Target, an antibiotic biosynthesis monooxygenase from Actinomycetota: MTAKDAYVAVIFTSVRTEHHQGEYAIWASRMDELVREQPGFMDHASVRDPLSRFGITVAYFADDASAAAWKQLAEHVEAQQLGREMFYSEYSVRMATVYRSYEFMAPK

Starting nanobody (VHH), numbered sequentially rather than by an antibody scheme: EVQLVESGGGLVQPGRSLTLSCAASGFTVNTYFMGWYRQAPGKQRELVAAIIRGLPMYADSVKGRFTISRDNAKNSIYLQMNSLRPEDTALYYCAAIDPKTSKTYWGQGTQVTVSS

The predicted pose of the binder on its target:
Amino acid sequence: MTAKDAYVAVIFTSVRTEHHQGEYAIWASRMDELVREQPGFMDHASVRDPLSRFGITVAYFADDASAAAWKQLAEHVEAQQLGREMFYSEYSVRMATVYRSYEFMAPK
Amino acid sequence: EVQLVESGGGLVQPGRSLTLSCAASGFTVNTYFMGWYRQAPGKQRELVAAIIRGLPMYADSVKGRFTISRDNAKNSIYLQMNSLRPEDTALYYCAAIDPKTSKTYWGQGTQVTVSS
Repeated sequence: MTAKDAYVAVIFTSVRTEHHQGEYAIWASRMDELVREQPGFMDHASVRDPLSRFGITVAYFADDASAAAWKQLAEHVEAQQLGREMFYSEYSVRMATVYRSYEFMAPK
Repeated sequence: EVQLVESGGGLVQPGRSLTLSCAASGFTVNTYFMGWYRQAPGKQRELVAAIIRGLPMYADSVKGRFTISRDNAKNSIYLQMNSLRPEDTALYYCAAIDPKTSKTYWGQGTQVTVSS
């Protein structure tokens, strides 16, 4: 079985604390800059519900090695540990193989 | 007891540079969220730069012009402000957030005025 078109999704779900919204916004902006510079980065999407503070970020990488390299960046690792202590009450990280996809864009 | 002492503010012309310093005592700066905040008259206080365990980050309005740094030996953080603009005029505060308690500690502030 070949996965020549397969790629990796890194799925981060979290619940924000009630604190430090401005600090989180700057931190999140910095993480966006870093991930965009990561070799093998393809795209990402992120949303957070303001009422429940539940959020999802999905980042796509060309392969497992690229996704693992992102996790191993010293700056990214440090930010994740601080996020555990300061920004999130809970979170999870999942990695998944994307073996099929399609896209649609409405003509407006 | 946590203390933060800012210094380095002043009056400068547009386009010039200034370096702010913040000396901390009662904690180790590399264990806290450390930030520079500013408040212009009639405006809300805003975070302009922060350093979190070695990761610097910036508000969009100062990216490319300001640089935050940390010196663990002096237990201090700094803000190098280049290409200053009149809209950077504000009282600048050093702050520290204990990540375990979420408590924020504030300095007294140092005034930066950018004017012709």

The site was mostly helical, with target His20 in a loop, one stretch running from Gly22 to Glu33 and another from Glu75 to Met86. All structures here were computer models, and every effect on binding was predicted from them rather than measured.

At the start, binder Phe33, Tyr37, Leu47 and Ile97 gathered around target Glu23, with Tyr37 supplying a hydrogen bond. Binder Met57 lay against target Ile26, Trp27 and Arg30, while binder Ile52 and Pro99 met target Leu82. Binder Lys63 formed a salt bridge with target Glu33. Each variant was made from the best design so far, which I call the template.

Predicted affinity after S102L stood far below that of the template. Ser102, in the binder's CDR3, had rested against target His20 and made a backbone hydrogen bond to it. The leucine variant could not be placed reliably, so its contacts are unknown, though a greasy side chain may have suited this polar spot poorly.

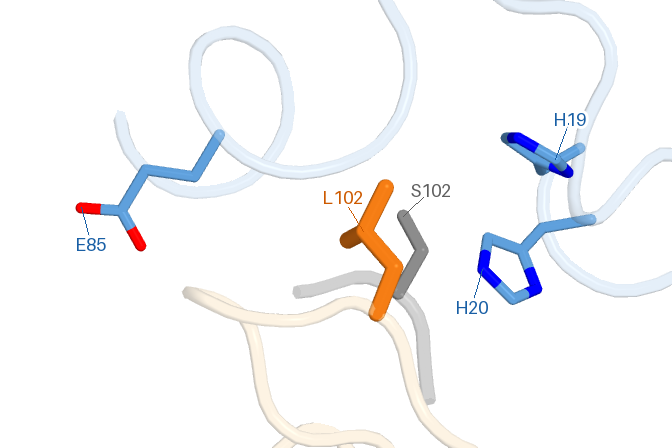
S102L laid onto the template's pose near target His19, His20 and Glu85, with the old side chain gray, the new one orange and target residues blue. Each close-up shows one of several predicted models, with close polar atoms joined by dashes; only those that persist from model to model count as bonds in the text.

For I52V, predicted binding moved in neither direction. Valine is isoleucine shortened by one carbon, and it still reached target Leu82 from CDR2. The extra carbon seemed dispensable in this setting, but without a gain the template kept Ile52.

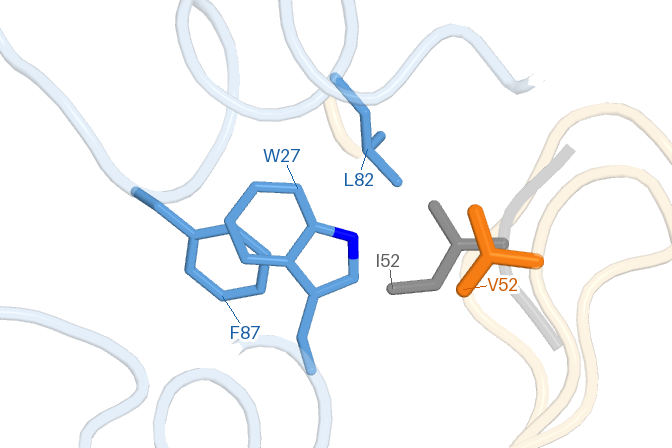
I52V beside target Trp27, Leu82 and Phe87.

With R53A present, the binder's hold was expected to loosen. Binder Arg53 had only grazed target Gln81 and Leu82, yet the alanine variant gave no dependable binding geometry. This helix carries several glutamates, so losing a positive charge may have cost more than those light contacts suggested.

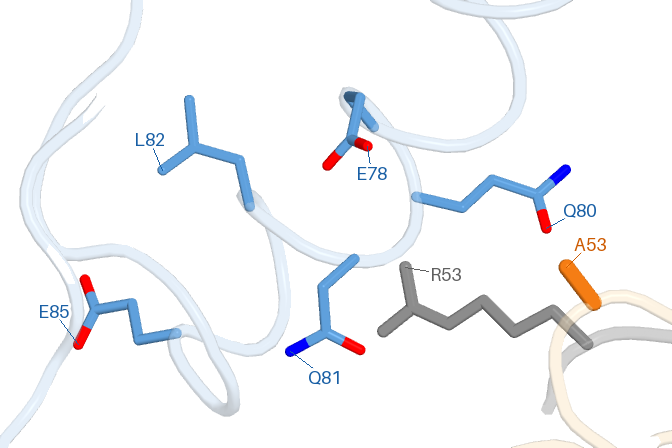
R53A with target Glu78, Gln80, Gln81, Leu82 and Glu85.

Given G54S+P99I, the binder was predicted to bind more readily, and this became the template. Binder Gly54 had lacked a steady partner, whereas serine hydrogen-bonded to target Glu78. In CDR3, Pro99 had touched target Leu82, and isoleucine lay against Glu85 and Met86 instead. Binder Leu55 also picked up target Met31, while binder Ser102 stopped packing against His20. Either the new polar link or the larger nonpolar side chain could have helped, but the pair did not separate them.

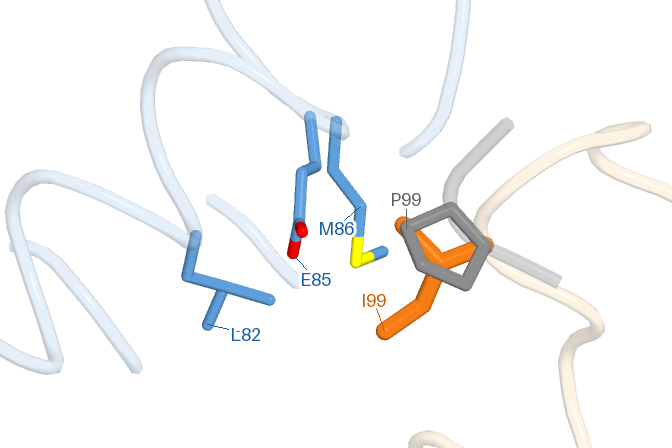
P99I alongside target Leu82, Glu85 and Met86.

With Y58L+I97S in place, the modelled binder underperformed the template by a wide margin. Binder position 58 only brushed target Ile26 before and after. Ile97 had fitted against target His20, Glu23 and Met86, and serine exchanged all that for a hydrogen bond to Glu23. That glutamate also lost its bond to binder Tyr37 and its contact with Leu47, although binder Ser102 gained target His19. Disrupted packing around Glu23 seemed a likely cause, but Y58L may have contributed.

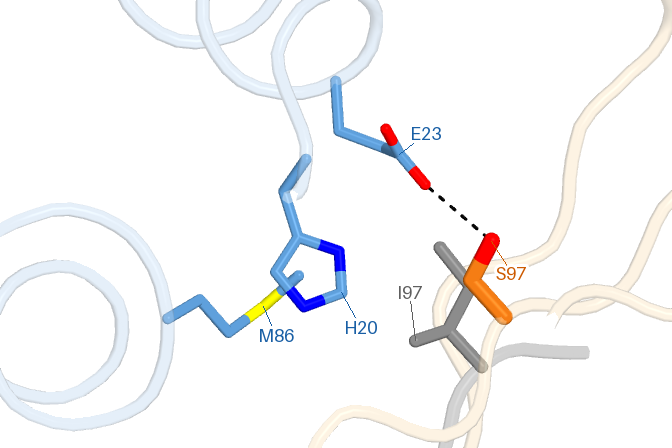
I97S facing target His20, Glu23 and Met86.

For the binder carrying F33I+A59M, computed association was strongly disfavored relative to the template. Phe33 in CDR1 had spanned target Glu23, Leu82 and Met86, linking both helical stretches, while binder Ala59 had just reached Ile26. No trustworthy complex emerged. Losing the broad ring, crowding position 59, or both could have been responsible.

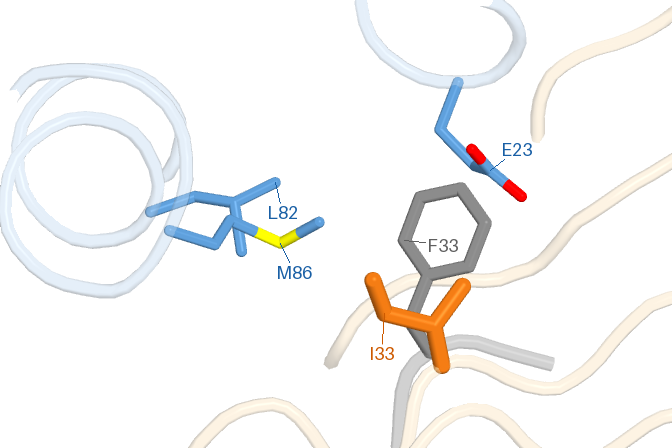
F33I among target Glu23, Leu82 and Met86.

After M57I, predicted affinity fell far below the template's. Binder Met57 had lain across target Ile26, Trp27 and Arg30, and the variant had no clear placement. Methionine is long, unbranched and flexible, whereas isoleucine branches next to the backbone and probably could not follow the same surface despite being hydrophobic too.

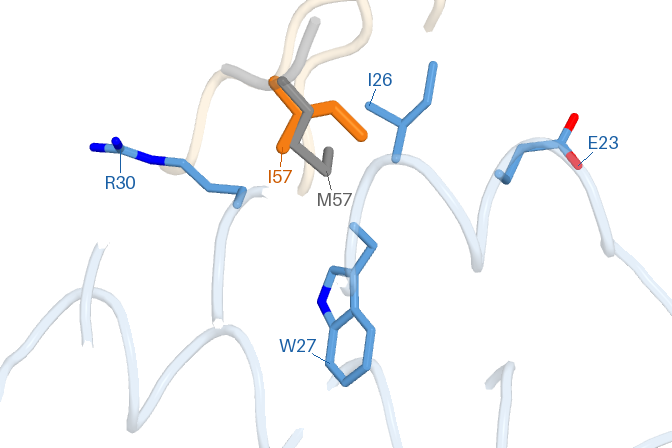
M57I with target Glu23, Ile26, Trp27 and Arg30.

S102R left predicted binding about where it was, and it was not carried forward. The binder's hydrogen bond to target His20 gave way to one from arginine to the backbone of target Glu85, and binder Tyr37 gained packing against Glu23. Since a long polar residue was tolerated, size alone seemed unlikely to explain the earlier leucine result, though the template had changed in between.

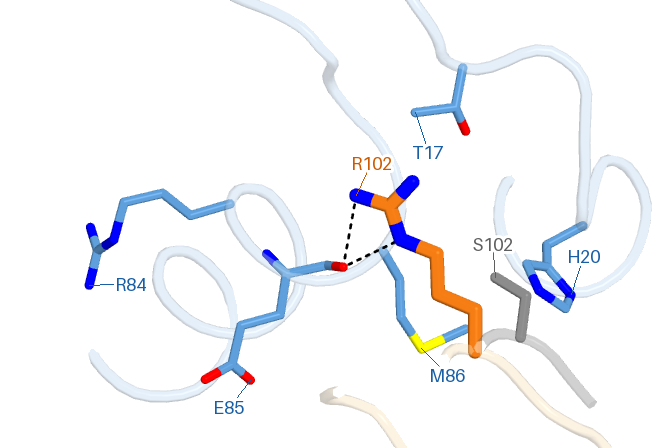
S102R amid target Thr17, His20, Arg84, Glu85 and Met86.

Once F33Y+Y58H was present, the modelled grip loosened sharply. The template's Phe33 had contacted target Glu23, Leu82 and Met86, and its Tyr58 had skimmed Ile26, but the variant's contacts could not be assigned. Tyrosine's added hydroxyl may have been hard to accommodate in that packed space, although the histidine could not be ruled out as a cause.

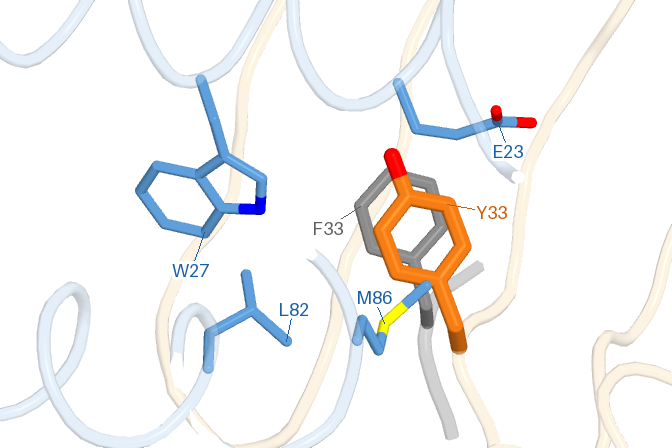
F33Y near target Glu23, Trp27, Leu82 and Met86.

Carrying I97V, the binder was predicted to engage the target less readily. Where isoleucine had packed against target His20, Glu23 and Met86, valine made only glancing contact with His20 and Met86. The chemistry stayed nonpolar, which suggested that reach mattered here, down to a single carbon.

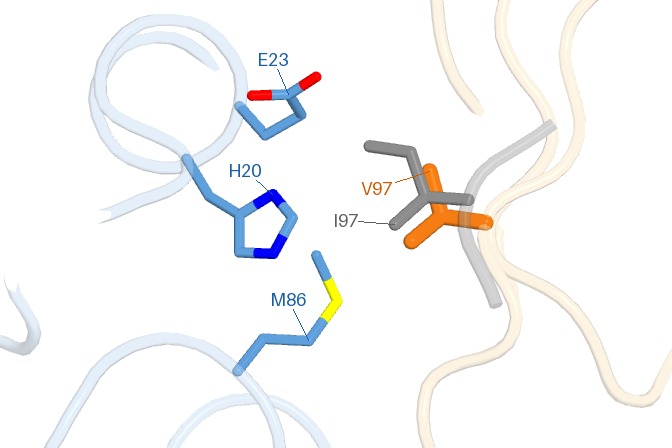
I97V beside target His20, Glu23 and Met86.

With I97T in place, the binder trailed the template in the predictions. Threonine, about the size of valine but polar, only brushed target His20 and Glu23 and no longer met Met86. Binder Leu55 gained target Ala79, but neither that contact nor the hydroxyl appeared to make up for isoleucine's packing.

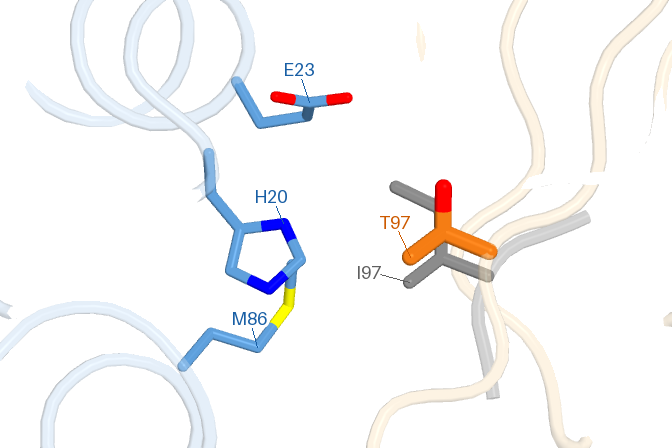
I97T with target His20, Glu23 and Met86.

For I52V, now made on the template containing Ser54 and Ile99, computed association was favored, and the substitution was kept. Valine contacted target Leu82 just as isoleucine had. The gains came at its neighbors, with binder Arg53 settling against target Gln81 and binder Leu55 against Ala79. The smaller residue may have let CDR2 sit closer to the helix. The same substitution had been neutral earlier, so its value apparently depended on the surrounding sequence.

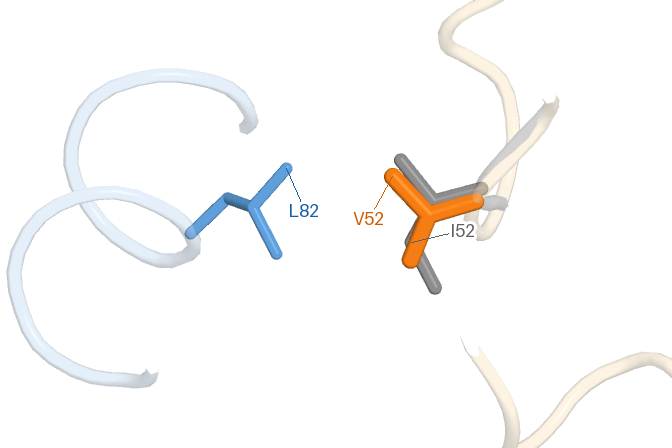
I52V next to target Leu82.

Expected affinity after M57W stood far beneath that of the new template. Methionine's fit against target Ile26, Trp27 and Arg30 was replaced by no convincing arrangement at all. A large, rigid indole probably overfilled the space, which, together with the isoleucine result, pointed to a requirement for shape as well as hydrophobicity.

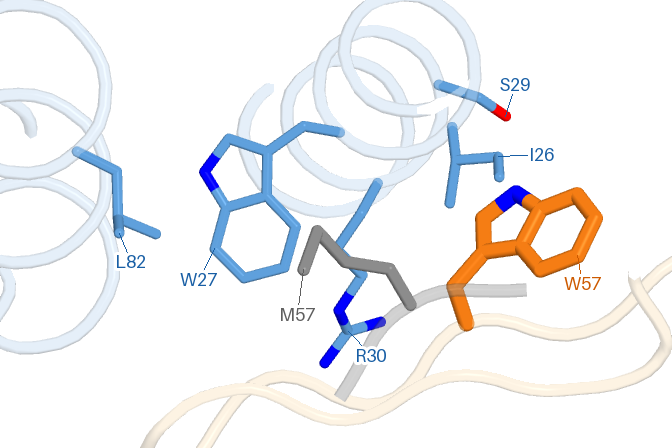
M57W among target Ile26, Trp27, Ser29, Arg30 and Leu82.

F33L moved predicted binding downward. Leucine preserved the contacts with target Glu23 and Met86 but lost Leu82, and binder Ile97 also came away from Met86. This single substitution gave cleaner evidence on position 33 than the pairs had, suggesting that the full ring both spanned the patch and supported neighboring packing.

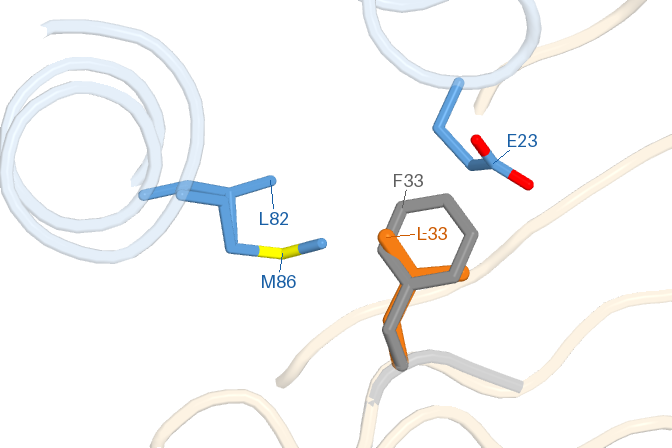
F33L facing target Glu23, Leu82 and Met86.

With V52I+S54T present, the hold was predicted to slacken. Binder position 52 still met target Leu82, and threonine retained serine's backbone and side-chain hydrogen bonding to target Glu78. Binder Arg53, however, lost its packing against Gln81. That fitted a reversal of the gain from Val52, leaving threonine's own effect uncertain.

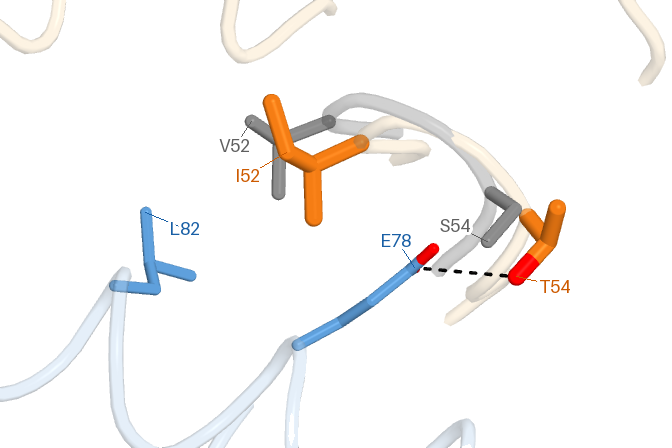
V52I+S54T with target Glu78 and Leu82.

Given F33H+A59W, the binder was expected to bind much less readily, and its position on the target was unresolved. Histidine put a smaller, more polar ring where phenylalanine had met target Glu23, Leu82 and Met86. Tryptophan added considerable bulk where alanine had lightly touched target Ile26. Either could have upset the fit.

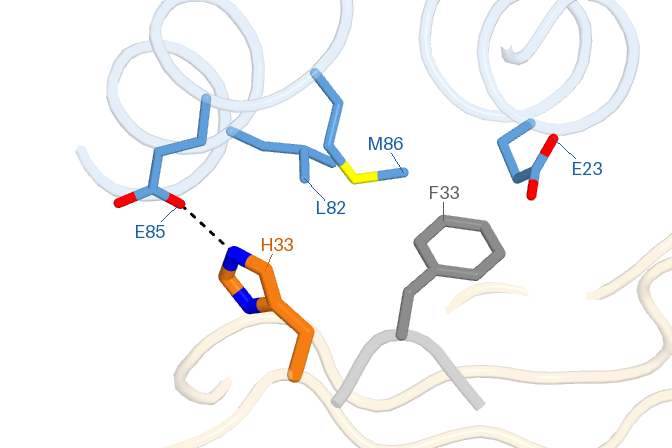
F33H near target Glu23, Leu82, Glu85 and Met86.

With D98E in place, the modelled binder roughly matched the template, which kept Asp98. Neither acidic residue made a lasting contact with the target from this CDR3 position, so lengthening the side chain while preserving its charge presumably changed little at the interface.

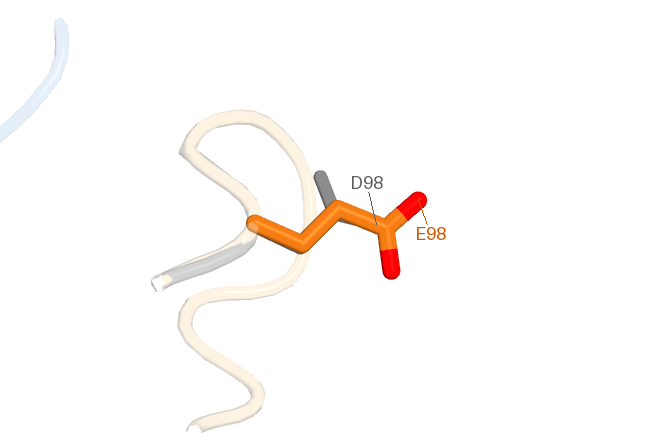
D98E, with no target residue close enough to draw.

For the binder carrying P56L, predicted association was favored, and this variant became the template. Proline and leucine both made only marginal contact with target Arg30 and Glu75, and binder Leu55 lost its contact with target Met31. The contacts did not explain the gain. Removing proline's backbone restraint may have helped CDR2 adjust, but that is conjecture.

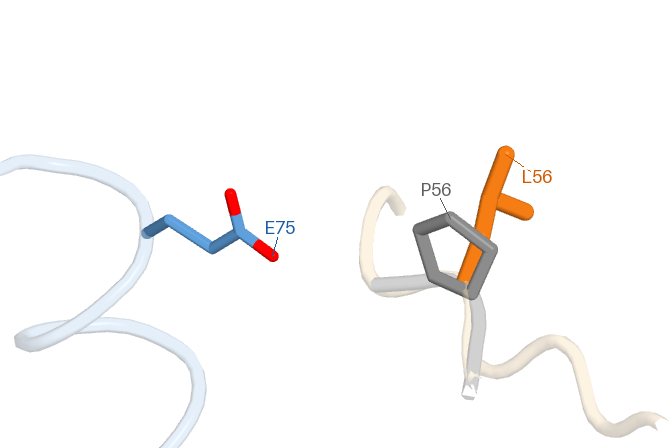
P56L beside target Glu75.

Computed affinity after M57A+I99P stood far below the template's. Binder Ala57 retained target Ile26 but no longer reached Trp27 or Arg30, while Pro99 still contacted target Glu85 and Met86. Binder Phe33 also lost target Leu82. Binder Ser102 regained packing against His20, and a like-charge approach between binder Asp60 and target Glu33 disappeared, without rescuing the result. Truncating methionine looked the likelier cause, though it was not tested alone.

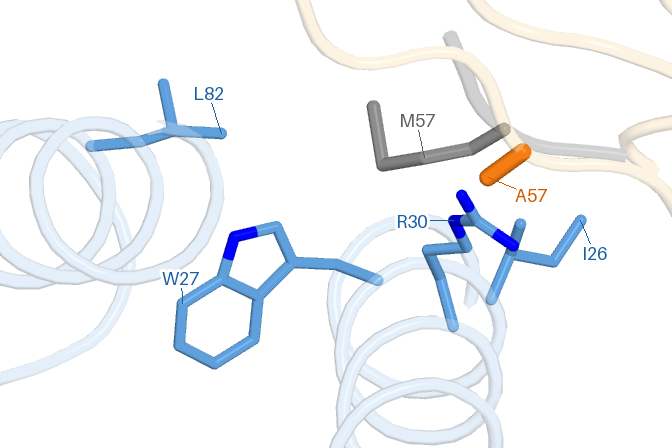
M57A with target Ile26, Trp27, Arg30 and Leu82.

The best design overall carried I52V+G54S+P56L+P99I. It had a confidently modelled interface and was predicted to bind far better than the starting nanobody.

Its sequence: EVQLVESGGGLVQPGRSLTLSCAASGFTVNTYFMGWYRQAPGKQRELVAAIVRSLLMYADSVKGRFTISRDNAKNSIYLQMNSLRPEDTALYYCAAIDIKTSKTYWGQGTQVTVSS

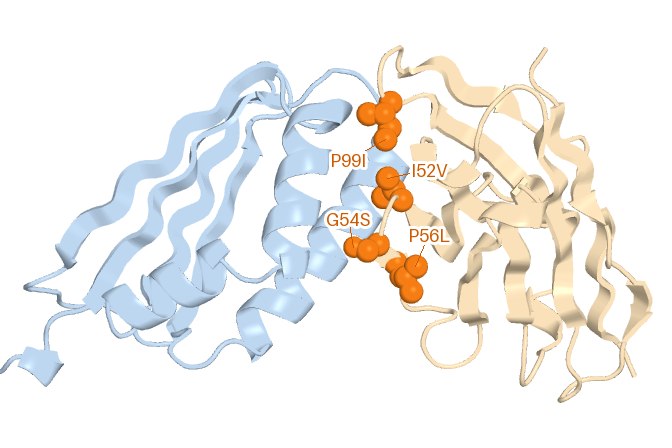
The whole final complex, with the target pale blue, the binder pale orange and side chains that differ from the start as orange spheres.

For this target, the predictions favored a closely fitted nonpolar core on the binder. That meant a phenyl ring at 33 across target Glu23, Leu82 and Met86, a flexible methionine at 57 along target Ile26, Trp27 and Arg30, and isoleucine's full reach at 97 toward target His20, Glu23 and Met86. Every variant that altered one of these three was predicted to bind worse, even with conservative replacements.

Around that core, they favored binder Ser54 bonding to target Glu78 together with Ile99 against Glu85 and Met86, then the compact Val52 on target Leu82, and Leu56 for reasons that remained unclear. Binder Arg53 and Lys63 ended in salt bridges with target Glu85 and Glu33, respectively, while binder Tyr37 and Leu47 held target Glu23, though of these four only Arg53 was tested. Position 98 tolerated another acid, and 102 a long polar residue. On this computed evidence, the things to avoid were shrinking or reshaping the core side chains, making them polar, removing the arginine at 53, and placing leucine at 102.